Substitutions in a two-helix minibinder against a phosphomannomutase from Halorubraceae

The target was a phosphomannomutase from Halorubraceae, possibly a single domain of it.

Target sequence: MTALVAAEGSLAEQVASVTTYPIQRRSIEADDKAAVMERVAETLRDAYDDVTAIDGVRVSTADGWALVRPSGTQPLIRITAEAKTESTADDLLAATVDRVEAARE

Starting minibinder, the first baseline: SAEEAALEEELRSLQTAAARPQDAKDDVQDLIAKIRRRKAAGEGGGDDEEEDDRLEALYLKKVKLLEARMAALQRQISEVRAKL

The predicted pose of the binder on its target:
């Protein structure tokens, strides 16, 4: 008990000293994940200059980045966005969600 | 510069790698939620309830390990950012 509590407190202190940027996440149901990922990759490459597709599809901008990955175990597409401000992360997340939802149709 | 480009590539790699434990945590938390709903509904009894308690404890432990992995990756990300 005591040792575990001490380790958790020490870990919390280490994390508190780290500068982090806001991260926003969303999951979207998709039955045909491979087809959705292919279409999302196409539309993101059309819209953004800096797109990579090694492990999911990642967009990088001057203000942040977004990553779209299929869940390995569930019929879900998972979306992560990070930026220096919460407002920018929210905007990037929303734009990426819209593209994933469009790719489901 | 070449040094900045290498650091930016390392940053992208770390950010993408951090998605794996995060996705795994989300999956495990979904399983925990299913177990908790089953227990709240009063379904299963005796051996089934004991097994659900055991599984929930194992999954909660897995969440803690995944959180520790994510914290370690976030620390590496911060270190790379400080060099940029």
């Amino acid at each position: 008990m005591t040792a575990l509590v001490a380790a958790e407190g020490s870990l919390a202190e280490q994390v508190a000293s780290v500068t982090t940027y806001p991260i926003q996440r969303r999951s979207i149901e998709a039955d045909d994940k491979a087809a959705v990922m292919e279409r999302v990759a196409e539309t993101l490459r059309d819209a953004y200059d800096d797109v990579t597709a090694i492990d999911g599809v990642r967009v990088s901008t001057a203000d942040g980045w977004a990553l779209v990955r299929p869940s390995g175990t569930q019929p879900l597409i998972r979306i992560t966005a990070e930026a220096k401000t919460e407002s920018t992360a929210d905007d990037l997340l929303a734009a990426t969600v819209d593209r994933v939802e469009a790719a489901r149709e | 510069s070449a040094e900045e480009a290498a650091l930016e590539e390392e940053l992208r790699s770390l950010q993408t790698a951090a998605a794996r434990p995060q996705d795994a945590k989300d999956d495990v938390q979904d399983l925990i939620a299913k177990i908790r709903r089953r227990k709240a509904a009063g379904e299963g009894g005796g051996d089934d309830e004991e097994e659900d308690d055991r599984l929930e404890a194992l999954y909660l432990k897995k969440v803690k390990l995944l959180e520790a992995r994510m914290a370690a990756l976030q620390r590496q990300i911060s270190e790379v950012r400080a060099k940029l």

The structures and the effects on binding reported here were all computed, taken from a structure prediction model's own assessment of the interface; none was measured.

1. The first variant combined Q15Y/R20F/Q74H. On helix 1 of the binder, Q15 hydrogen-bonded to target R58, W65 and E82 and lay against W65, while R20 formed a salt bridge with target D55, close to the like charge of R69. On helix 2, binder Q74 packed against target T20. With Q15Y/R20F/Q74H in place, the target was predicted to be engaged far worse than by the baseline, which was kept. The model settled on no reliable placement, so no new contacts can be described. Phenylalanine cannot pair with D55, which may have contributed, but the three substitutions were not separated.

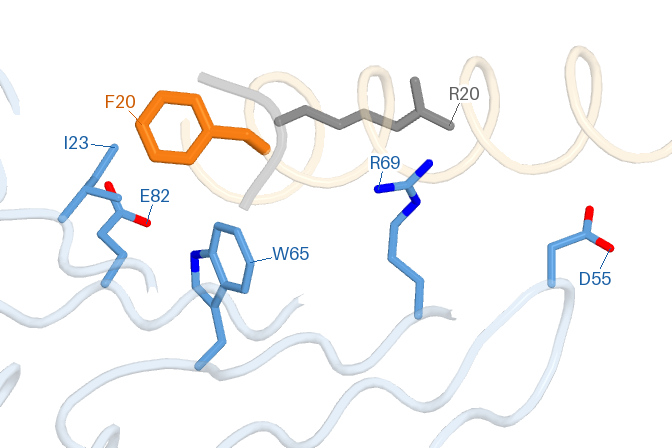
Close-up of R20F, with the old side chain in gray, the new one in orange and target residues I23, D55, W65, R69 and E82 in blue. Dashes in these pictures mark polar contacts in a single prediction; the discussion ignores those that don't recur across predictions.

2. The second variant carried D23E/R75Y/S78N. Binder D23, on helix 1, formed salt bridges with target R25 and R69 and packed on R78. On helix 2, R75 lay against target V18 and S78 hydrogen-bonded to the backbone of T19. With D23E/R75Y/S78N in place, predicted binding fell sharply, and the baseline stood. Again the binder was not placed with confidence. Glutamate keeps the negative charge of aspartate but is longer; whether that mattered, or the changes on helix 2 did, cannot be told.

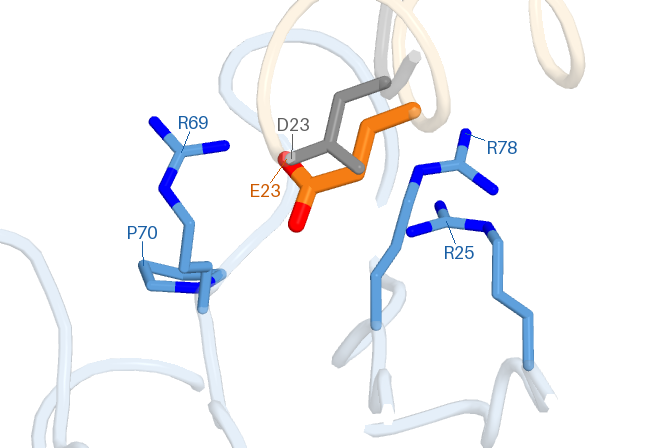
Close-up of D23E laid onto the pose of the earlier design, with target residues R25, R69, P70 and R78.

3. The third variant carried A19V alone. A19, on helix 1, came only loosely near target L67 and R69. For variant A19V, predicted affinity increased greatly relative to the baseline, and the substitution was carried forward. V19 packed against target W65, L67, R69 and T80. The likely reason is that valine's larger apolar side chain covers more of this partly hydrophobic patch than alanine's. Elsewhere, binder D30 exchanged a hydrogen bond to target Q74 for a salt bridge with R78, and T16 lost its packing on D55.

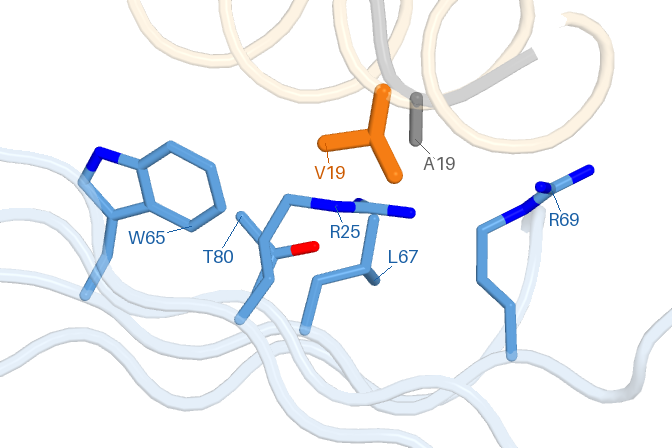
Close-up of A19V, with target residues R25, W65, L67, R69 and T80.

4. The next variant carried Q15M. In the new baseline, Q15 hydrogen-bonded to target R58 and E82 and packed on W65. With Q15M in place, the target was predicted to be engaged far worse than by the baseline, which was unchanged. M15 still packed on W65 and also on E82, but both hydrogen bonds were gone. Methionine's side chain is apolar and probably could not satisfy the charged residues around W65. New contacts from binder D23, D27 and D30 did not make up the difference.

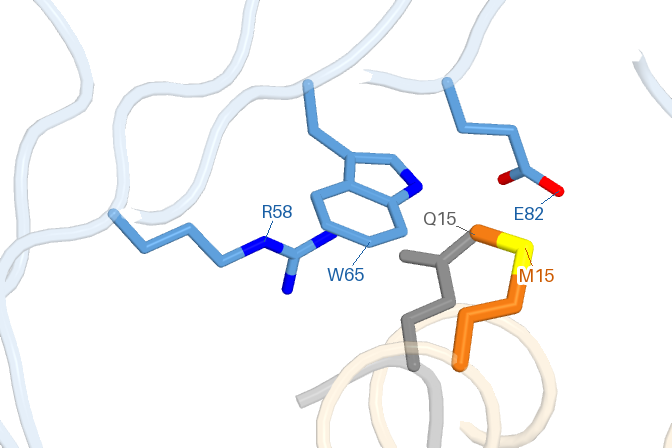
Close-up of Q15M, with target residues R58, W65 and E82.

5. The fifth variant carried R20K. R20 formed a salt bridge with target D55 and sat near the like charge of R69. With R20K in place, predicted binding stayed about level, and the baseline was retained. K20 kept the salt bridge and packed on both D55 and R69, while binder R75 lost its contact with V18. The shared positive charge of arginine and lysine probably explains why the exchange was tolerated.

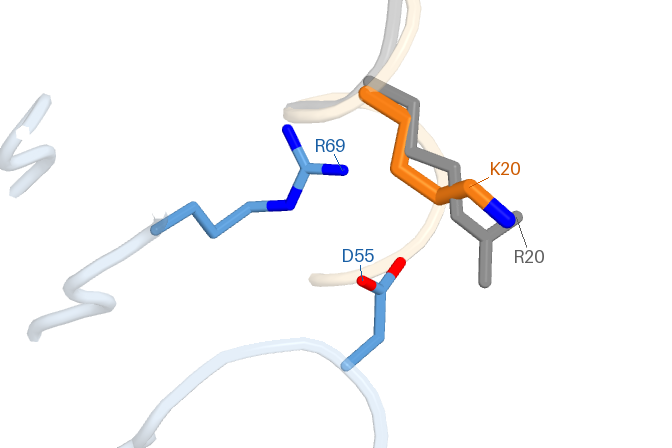
Close-up of R20K, with target residues D55 and R69.

6. The sixth variant returned to position 15 with Q15H. There Q15 hydrogen-bonded to target R58 and E82 and packed on W65. For variant Q15H, predicted affinity decreased greatly relative to the baseline, which stayed in place. H15 packed on W65 and E82 and kept a hydrogen bond to E82, but the one to R58 was lost. The binder also shifted, giving up the salt bridge from R12 to D50 and the hydrogen bond from S78 to the backbone of T19. Losing the R58 contact, as the methionine variant also did, may be the common cause.

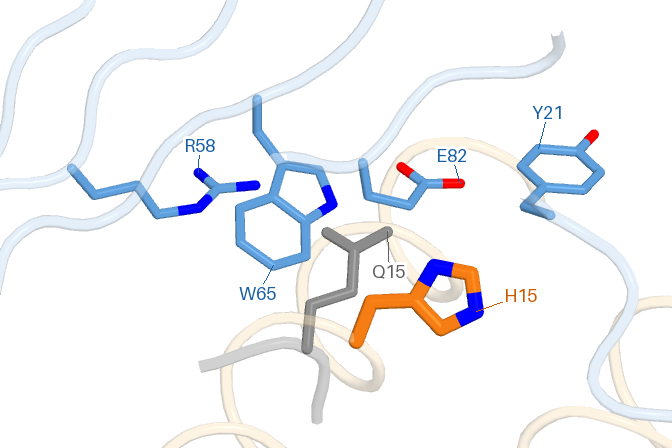
Close-up of Q15H, with target residues Y21, R58, W65 and E82.

7. The seventh variant combined Q22H/K34D/R81Q. On helix 1, Q22 packed on target R25 and K34 lay loosely near Q74; on helix 2, R81 packed on Y21 and formed a salt bridge with E82. With Q22H/K34D/R81Q in place, the target was predicted to be engaged far worse than by the baseline, which was kept. H22 packed on R25 and hydrogen-bonded to it, and D34 remained loosely near Q74. Q81, lacking a charge, no longer paired with E82 and made only loose contact with T19, T20 and Y21. Binder D23 and D26 also lost their salt bridges with R25, and D26 the one with R78. This loss of charge pairing fits the outcome, though no single substitution can be held responsible.

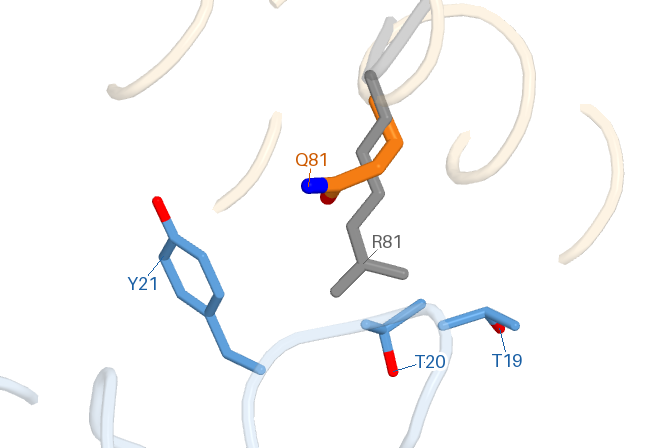
Close-up of R81Q with the old binder laid onto the new pose, and target residues T19, T20 and Y21.

8. The eighth variant combined V19I/D27A/R81K. V19 packed on target W65, L67, R69 and T80. D27, also on helix 1, hydrogen-bonded to S71 and T73 and formed a salt bridge with R78, and R81 packed on Y21 and paired with E82. With V19I/D27A/R81K in place, predicted binding fell sharply, and the baseline stood. The model found no dependable placement. Alanine at position 27 can neither pair with R78 nor hydrogen-bond through its side chain, a plausible cause, but the other two changes were not ruled out.

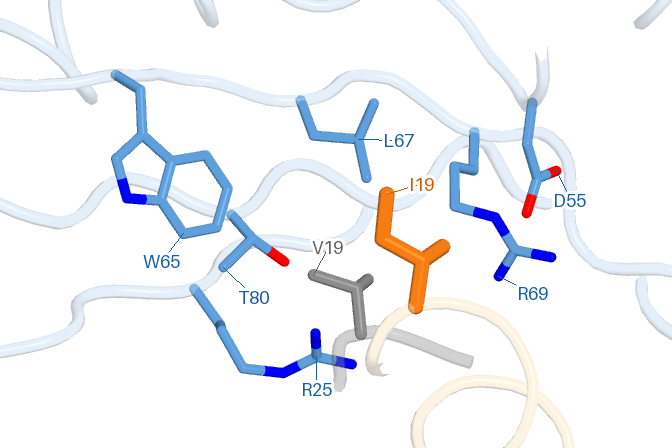
Close-up of V19I laid onto the pose of the earlier design, with target residues R25, D55, W65, L67, R69 and T80.

9. The ninth variant, V19I/D27P/R81K, differed from the eighth only in having proline at position 27. The original residues were those just described: V19 against the W65 patch, D27 at S71, T73 and R78, and R81 at Y21 and E82. For variant V19I/D27P/R81K, predicted affinity decreased greatly relative to the baseline, which was unchanged. The placement was once more unreliable. Proline also lacks the acid group, and it is generally disfavored within a helix; either could have contributed, as could the two shared substitutions.

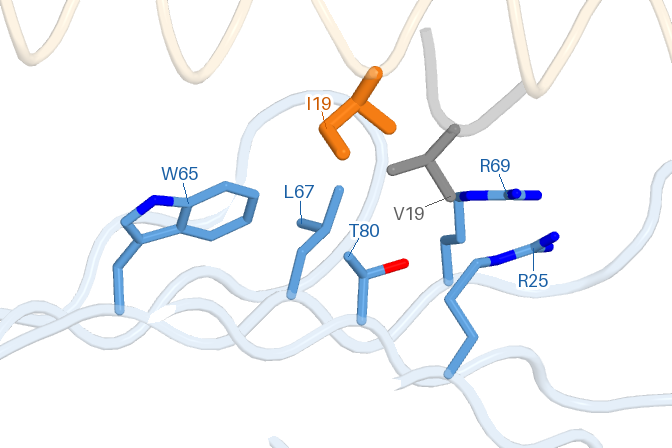
Close-up of V19I, with target residues R25, W65, L67, R69 and T80.

10. The tenth variant combined D23E/D27E/R81Q. D23 formed salt bridges with target R25 and R69, D27 bonded to S71, T73 and R78, and R81 packed on Y21 and paired with E82. With D23E/D27E/R81Q in place, the target was predicted to be engaged far worse than by the baseline, which was retained. No trustworthy pose emerged. The two glutamates preserved charge but added length, whereas glutamine removed the charge opposite E82. Which of these mattered is unresolved.

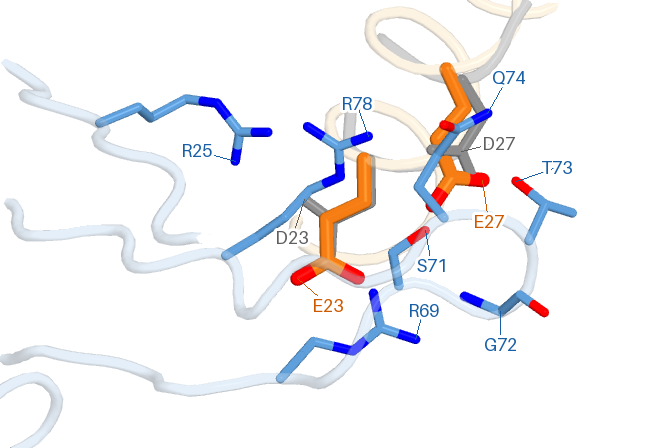
Close-up of D27E and D23E laid onto the pose of the earlier design, with target residues R25, R69, S71, G72, T73, Q74 and R78.

11. The eleventh variant carried D30S. D30, on helix 1, formed a salt bridge with target R78. With D30S in place, predicted binding stayed about level, and the baseline was kept. S30 hydrogen-bonded to target Q74 instead, and binder D27 gained a hydrogen bond to the same residue. These polar contacts may have offset the lost salt bridge.

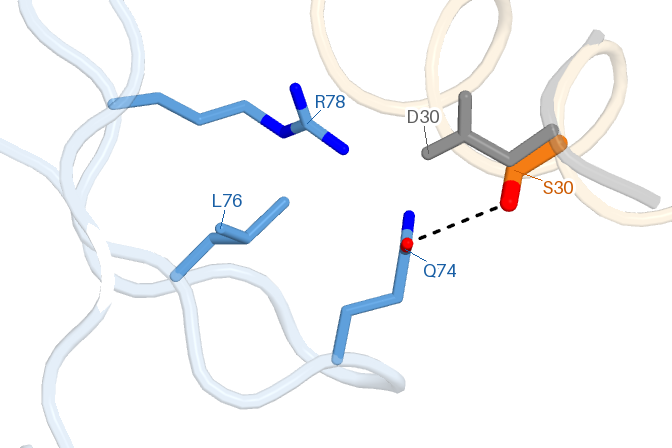
Close-up of D30S, with target residues Q74, L76 and R78.

12. The twelfth variant combined D27P/K34M/S78Q. D27 bonded to target S71, T73 and R78, K34 lay loosely near Q74, and S78 packed on V18 and hydrogen-bonded to the backbone of T19. For variant D27P/K34M/S78Q, predicted affinity decreased greatly relative to the baseline, which stood. The binder could not be placed with confidence. Loss of the acid at position 27 is again a possible reason, but the substitutions were not tested apart.

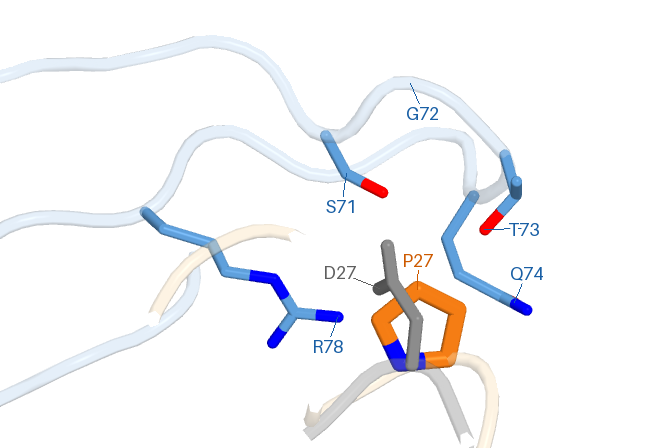
Close-up of D27P laid onto the pose of the earlier design, with target residues S71, G72, T73, Q74 and R78.

13. The thirteenth variant combined L31E/L66N/Q74H. L31, on helix 1, and L66, on helix 2, made no steady contact with the target, while binder Q74 packed on target T20. With L31E/L66N/Q74H in place, the target was predicted to be engaged better than by the baseline, and all three substitutions were carried forward. E31 hydrogen-bonded to target Q74, on which binder D30 now packed as well. N66 touched nothing on the target, and H74 came only loosely near I23. A polar side chain at position 31 suits target Q74 better than leucine, but the gain cannot be assigned to that change alone.

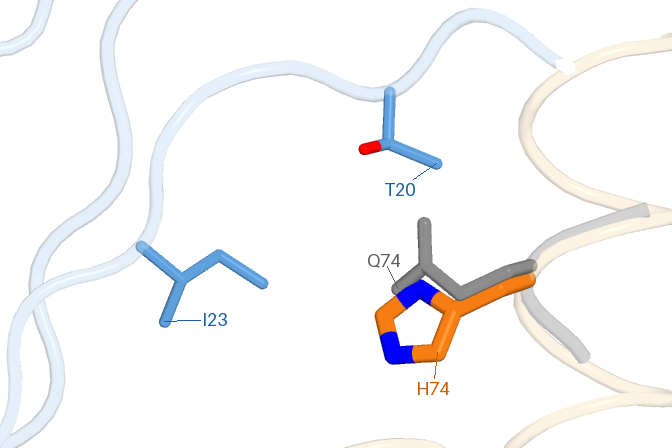
Close-up of Q74H, with target residues T20 and I23.

14. The fourteenth variant carried K34Q. In the new baseline, K34 hydrogen-bonded to target Q74. With K34Q in place, predicted binding stayed about level, and the baseline was unchanged. Q34 made a hydrogen bond to the same residue, so a positive charge seems unnecessary here.

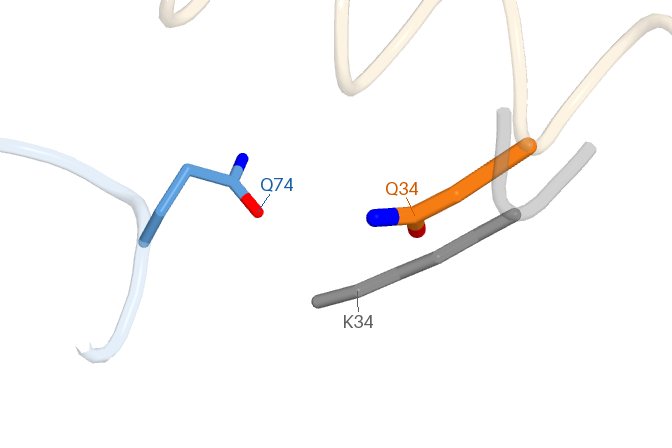
Close-up of K34Q, with target residue Q74.

15. The fifteenth variant combined D26A/D27E/E31D. D26 formed a salt bridge with target R25; D27 hydrogen-bonded to S71 and the backbone of G72 and paired with R78; E31 hydrogen-bonded to Q74. For variant D26A/D27E/E31D, predicted affinity decreased relative to the baseline, which was kept. A26 only skirted R25 and R78, and D31 lost its steady contact. E27 still paired with R78 and hydrogen-bonded to S71 and T73. Binder D30 and K34 also lost contacts. The missing charge at position 26 and the shorter acid at 31 both fit the decline, but their shares are unknown.

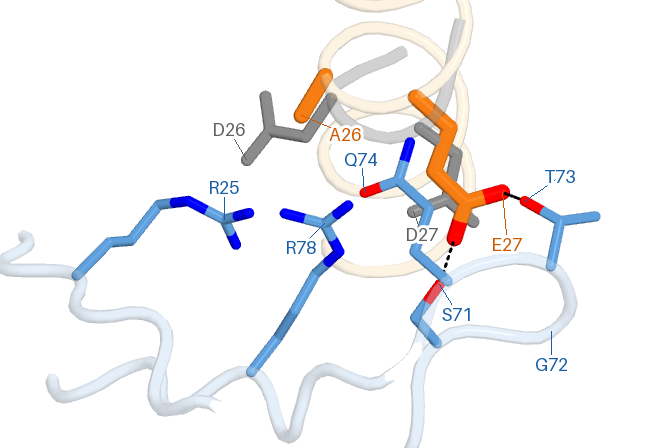
Close-up of D27E and D26A, with target residues R25, S71, G72, T73, Q74 and R78.

16. The sixteenth variant combined D30A/L65E/R75G. D30 packed on target Q74 and formed a salt bridge with R78, whereas L65 and R75, on helix 2, had no steady contact. With D30A/L65E/R75G in place, the target was predicted to be engaged about as well as by the baseline, which was retained. A30 still packed on Q74 but could not pair with R78, and E65 and G75 remained clear of the target. Binder D27 kept its own salt bridge with R78, which may be why the loss was tolerated.

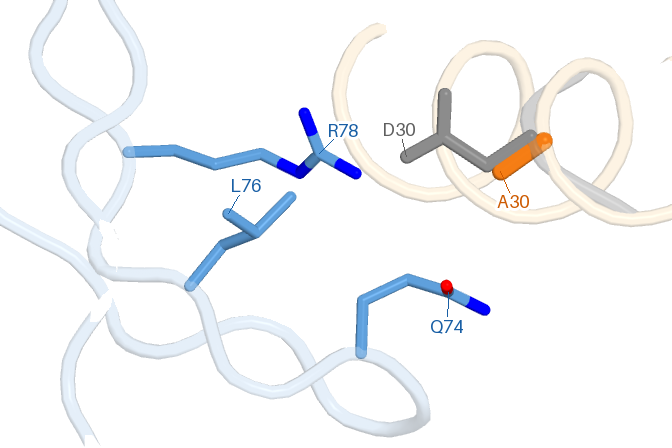
Close-up of D30A, with target residues Q74, L76 and R78.

17. The seventeenth variant combined Q15M/Q22N/D27E. Q15 hydrogen-bonded to target R58, W65 and E82 and packed on W65; Q22 packed on R25; D27 bonded to S71, the backbone of G72 and R78. With Q15M/Q22N/D27E in place, predicted binding fell sharply, and the baseline stood. No reliable pose was obtained. Q15M alone had already brought a large predicted loss in the earlier baseline, so it may account for much of this one; the effects of Q22N and D27E remain open.

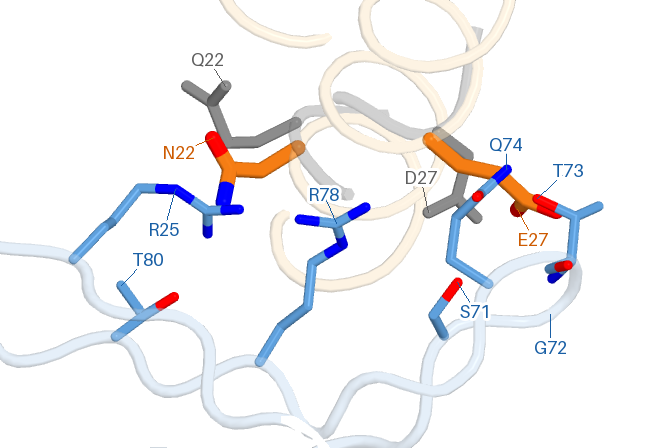
Close-up of D27E and Q22N laid onto the pose of the earlier design, with target residues R25, S71, G72, T73, Q74, R78 and T80.

18. The eighteenth variant combined T16Y/R20K/K34Q. T16, on helix 1, lay loosely near target D55, R58 and L67; R20 packed on D55 and paired with it; K34 hydrogen-bonded to Q74. For variant T16Y/R20K/K34Q, predicted affinity decreased greatly relative to the baseline, which was kept. K20 and Q34 held their polar contacts, and Y16 packed on R58, W65 and L67. The binder shifted, however: R12 left D50 for Y21 and E82, and Q15 lost its hydrogen bond to R58. Since R20K and K34Q had each been neutral alone, the bulk of tyrosine is the likelier cause.

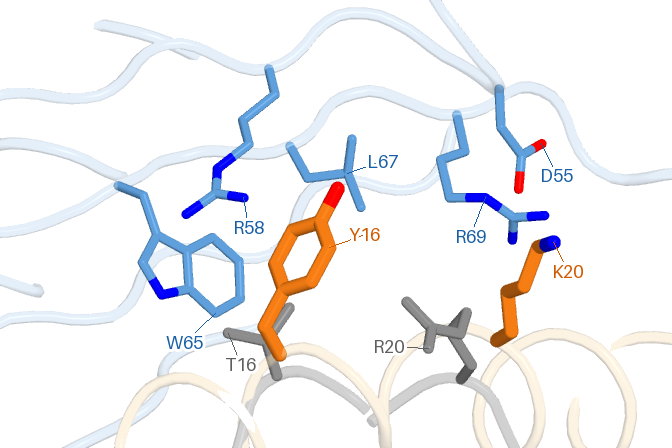
Close-up of T16Y and R20K with the old binder laid onto the new pose, and target residues D55, R58, W65, L67 and R69.

19. The nineteenth variant carried T16Y alone. T16 again lay loosely near target D55, R58 and L67. With T16Y in place, the target was predicted to be engaged far worse than by the baseline, which remained unchanged. Y16 packed on R58, W65 and L67, yet R12 lost its salt bridge with D50 and Q15 its hydrogen bond to R58. The large aromatic ring probably gained its packing at the expense of these neighboring polar contacts.

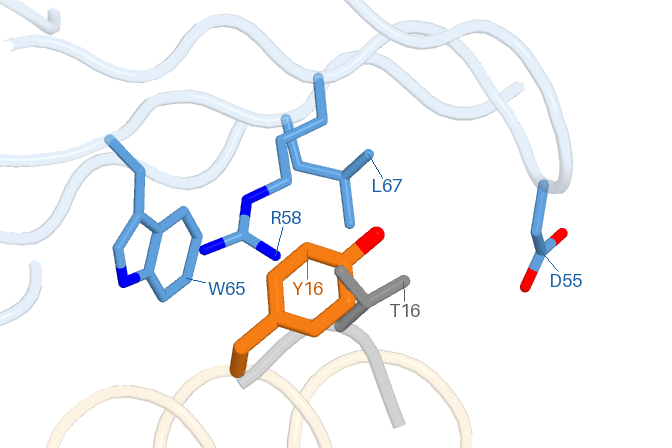
Close-up of T16Y, with target residues D55, R58, W65 and L67.

The best design overall was therefore the variant from the thirteenth trial, which carried A19V/L31E/L66N/Q74H relative to the start and was predicted to bind far better than it.

Final minibinder sequence: SAEEAALEEELRSLQTAAVRPQDAKDDVQDEIAKIRRRKAAGEGGGDDEEEDDRLEALYLKKVKLNEARMAALHRQISEVRAKL

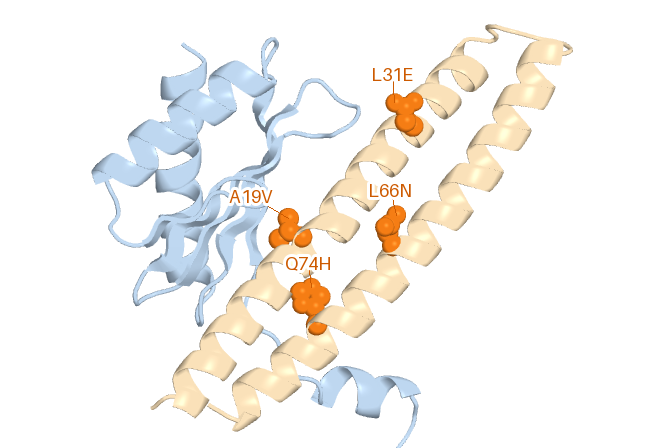
The whole final complex, with the target in pale blue, the binder in pale orange and the side chains that differ from the start as orange spheres.

For this target, the predictions favor a binder whose first helix carries most of the interface. Position 19 calls for a compact apolar side chain against W65, L67 and T80: valine was strongly preferred to alanine, while isoleucine was tried only alongside other changes. Position 15 calls for glutamine, which packs on W65 and hydrogen-bonds to its polar neighbors; methionine and histidine were each predicted to be much worse. Position 16 should stay small, as tyrosine brought a large predicted loss. Position 20 needs a positive charge facing D55, from either arginine or lysine.

The target's arginines R25, R69 and R78 favor acids at positions 23, 26 and 27. Every variant altered there was predicted to be worse, but always with other substitutions present, so the need for aspartate in particular is unproven. Position 30 is more forgiving, accepting serine alone and alanine in combination. Near target Q74, polar side chains suit positions 31 and 34, though the benefit of glutamate at 31 was never isolated. On helix 2, arginine at position 81 pairs with E82 and serine at 78 reaches the backbone of T19; keeping both is the cautious choice, since their replacements were tested only in combinations. Above all, the predictions advise against trading the polar contacts around W65 for extra bulk or greasy packing.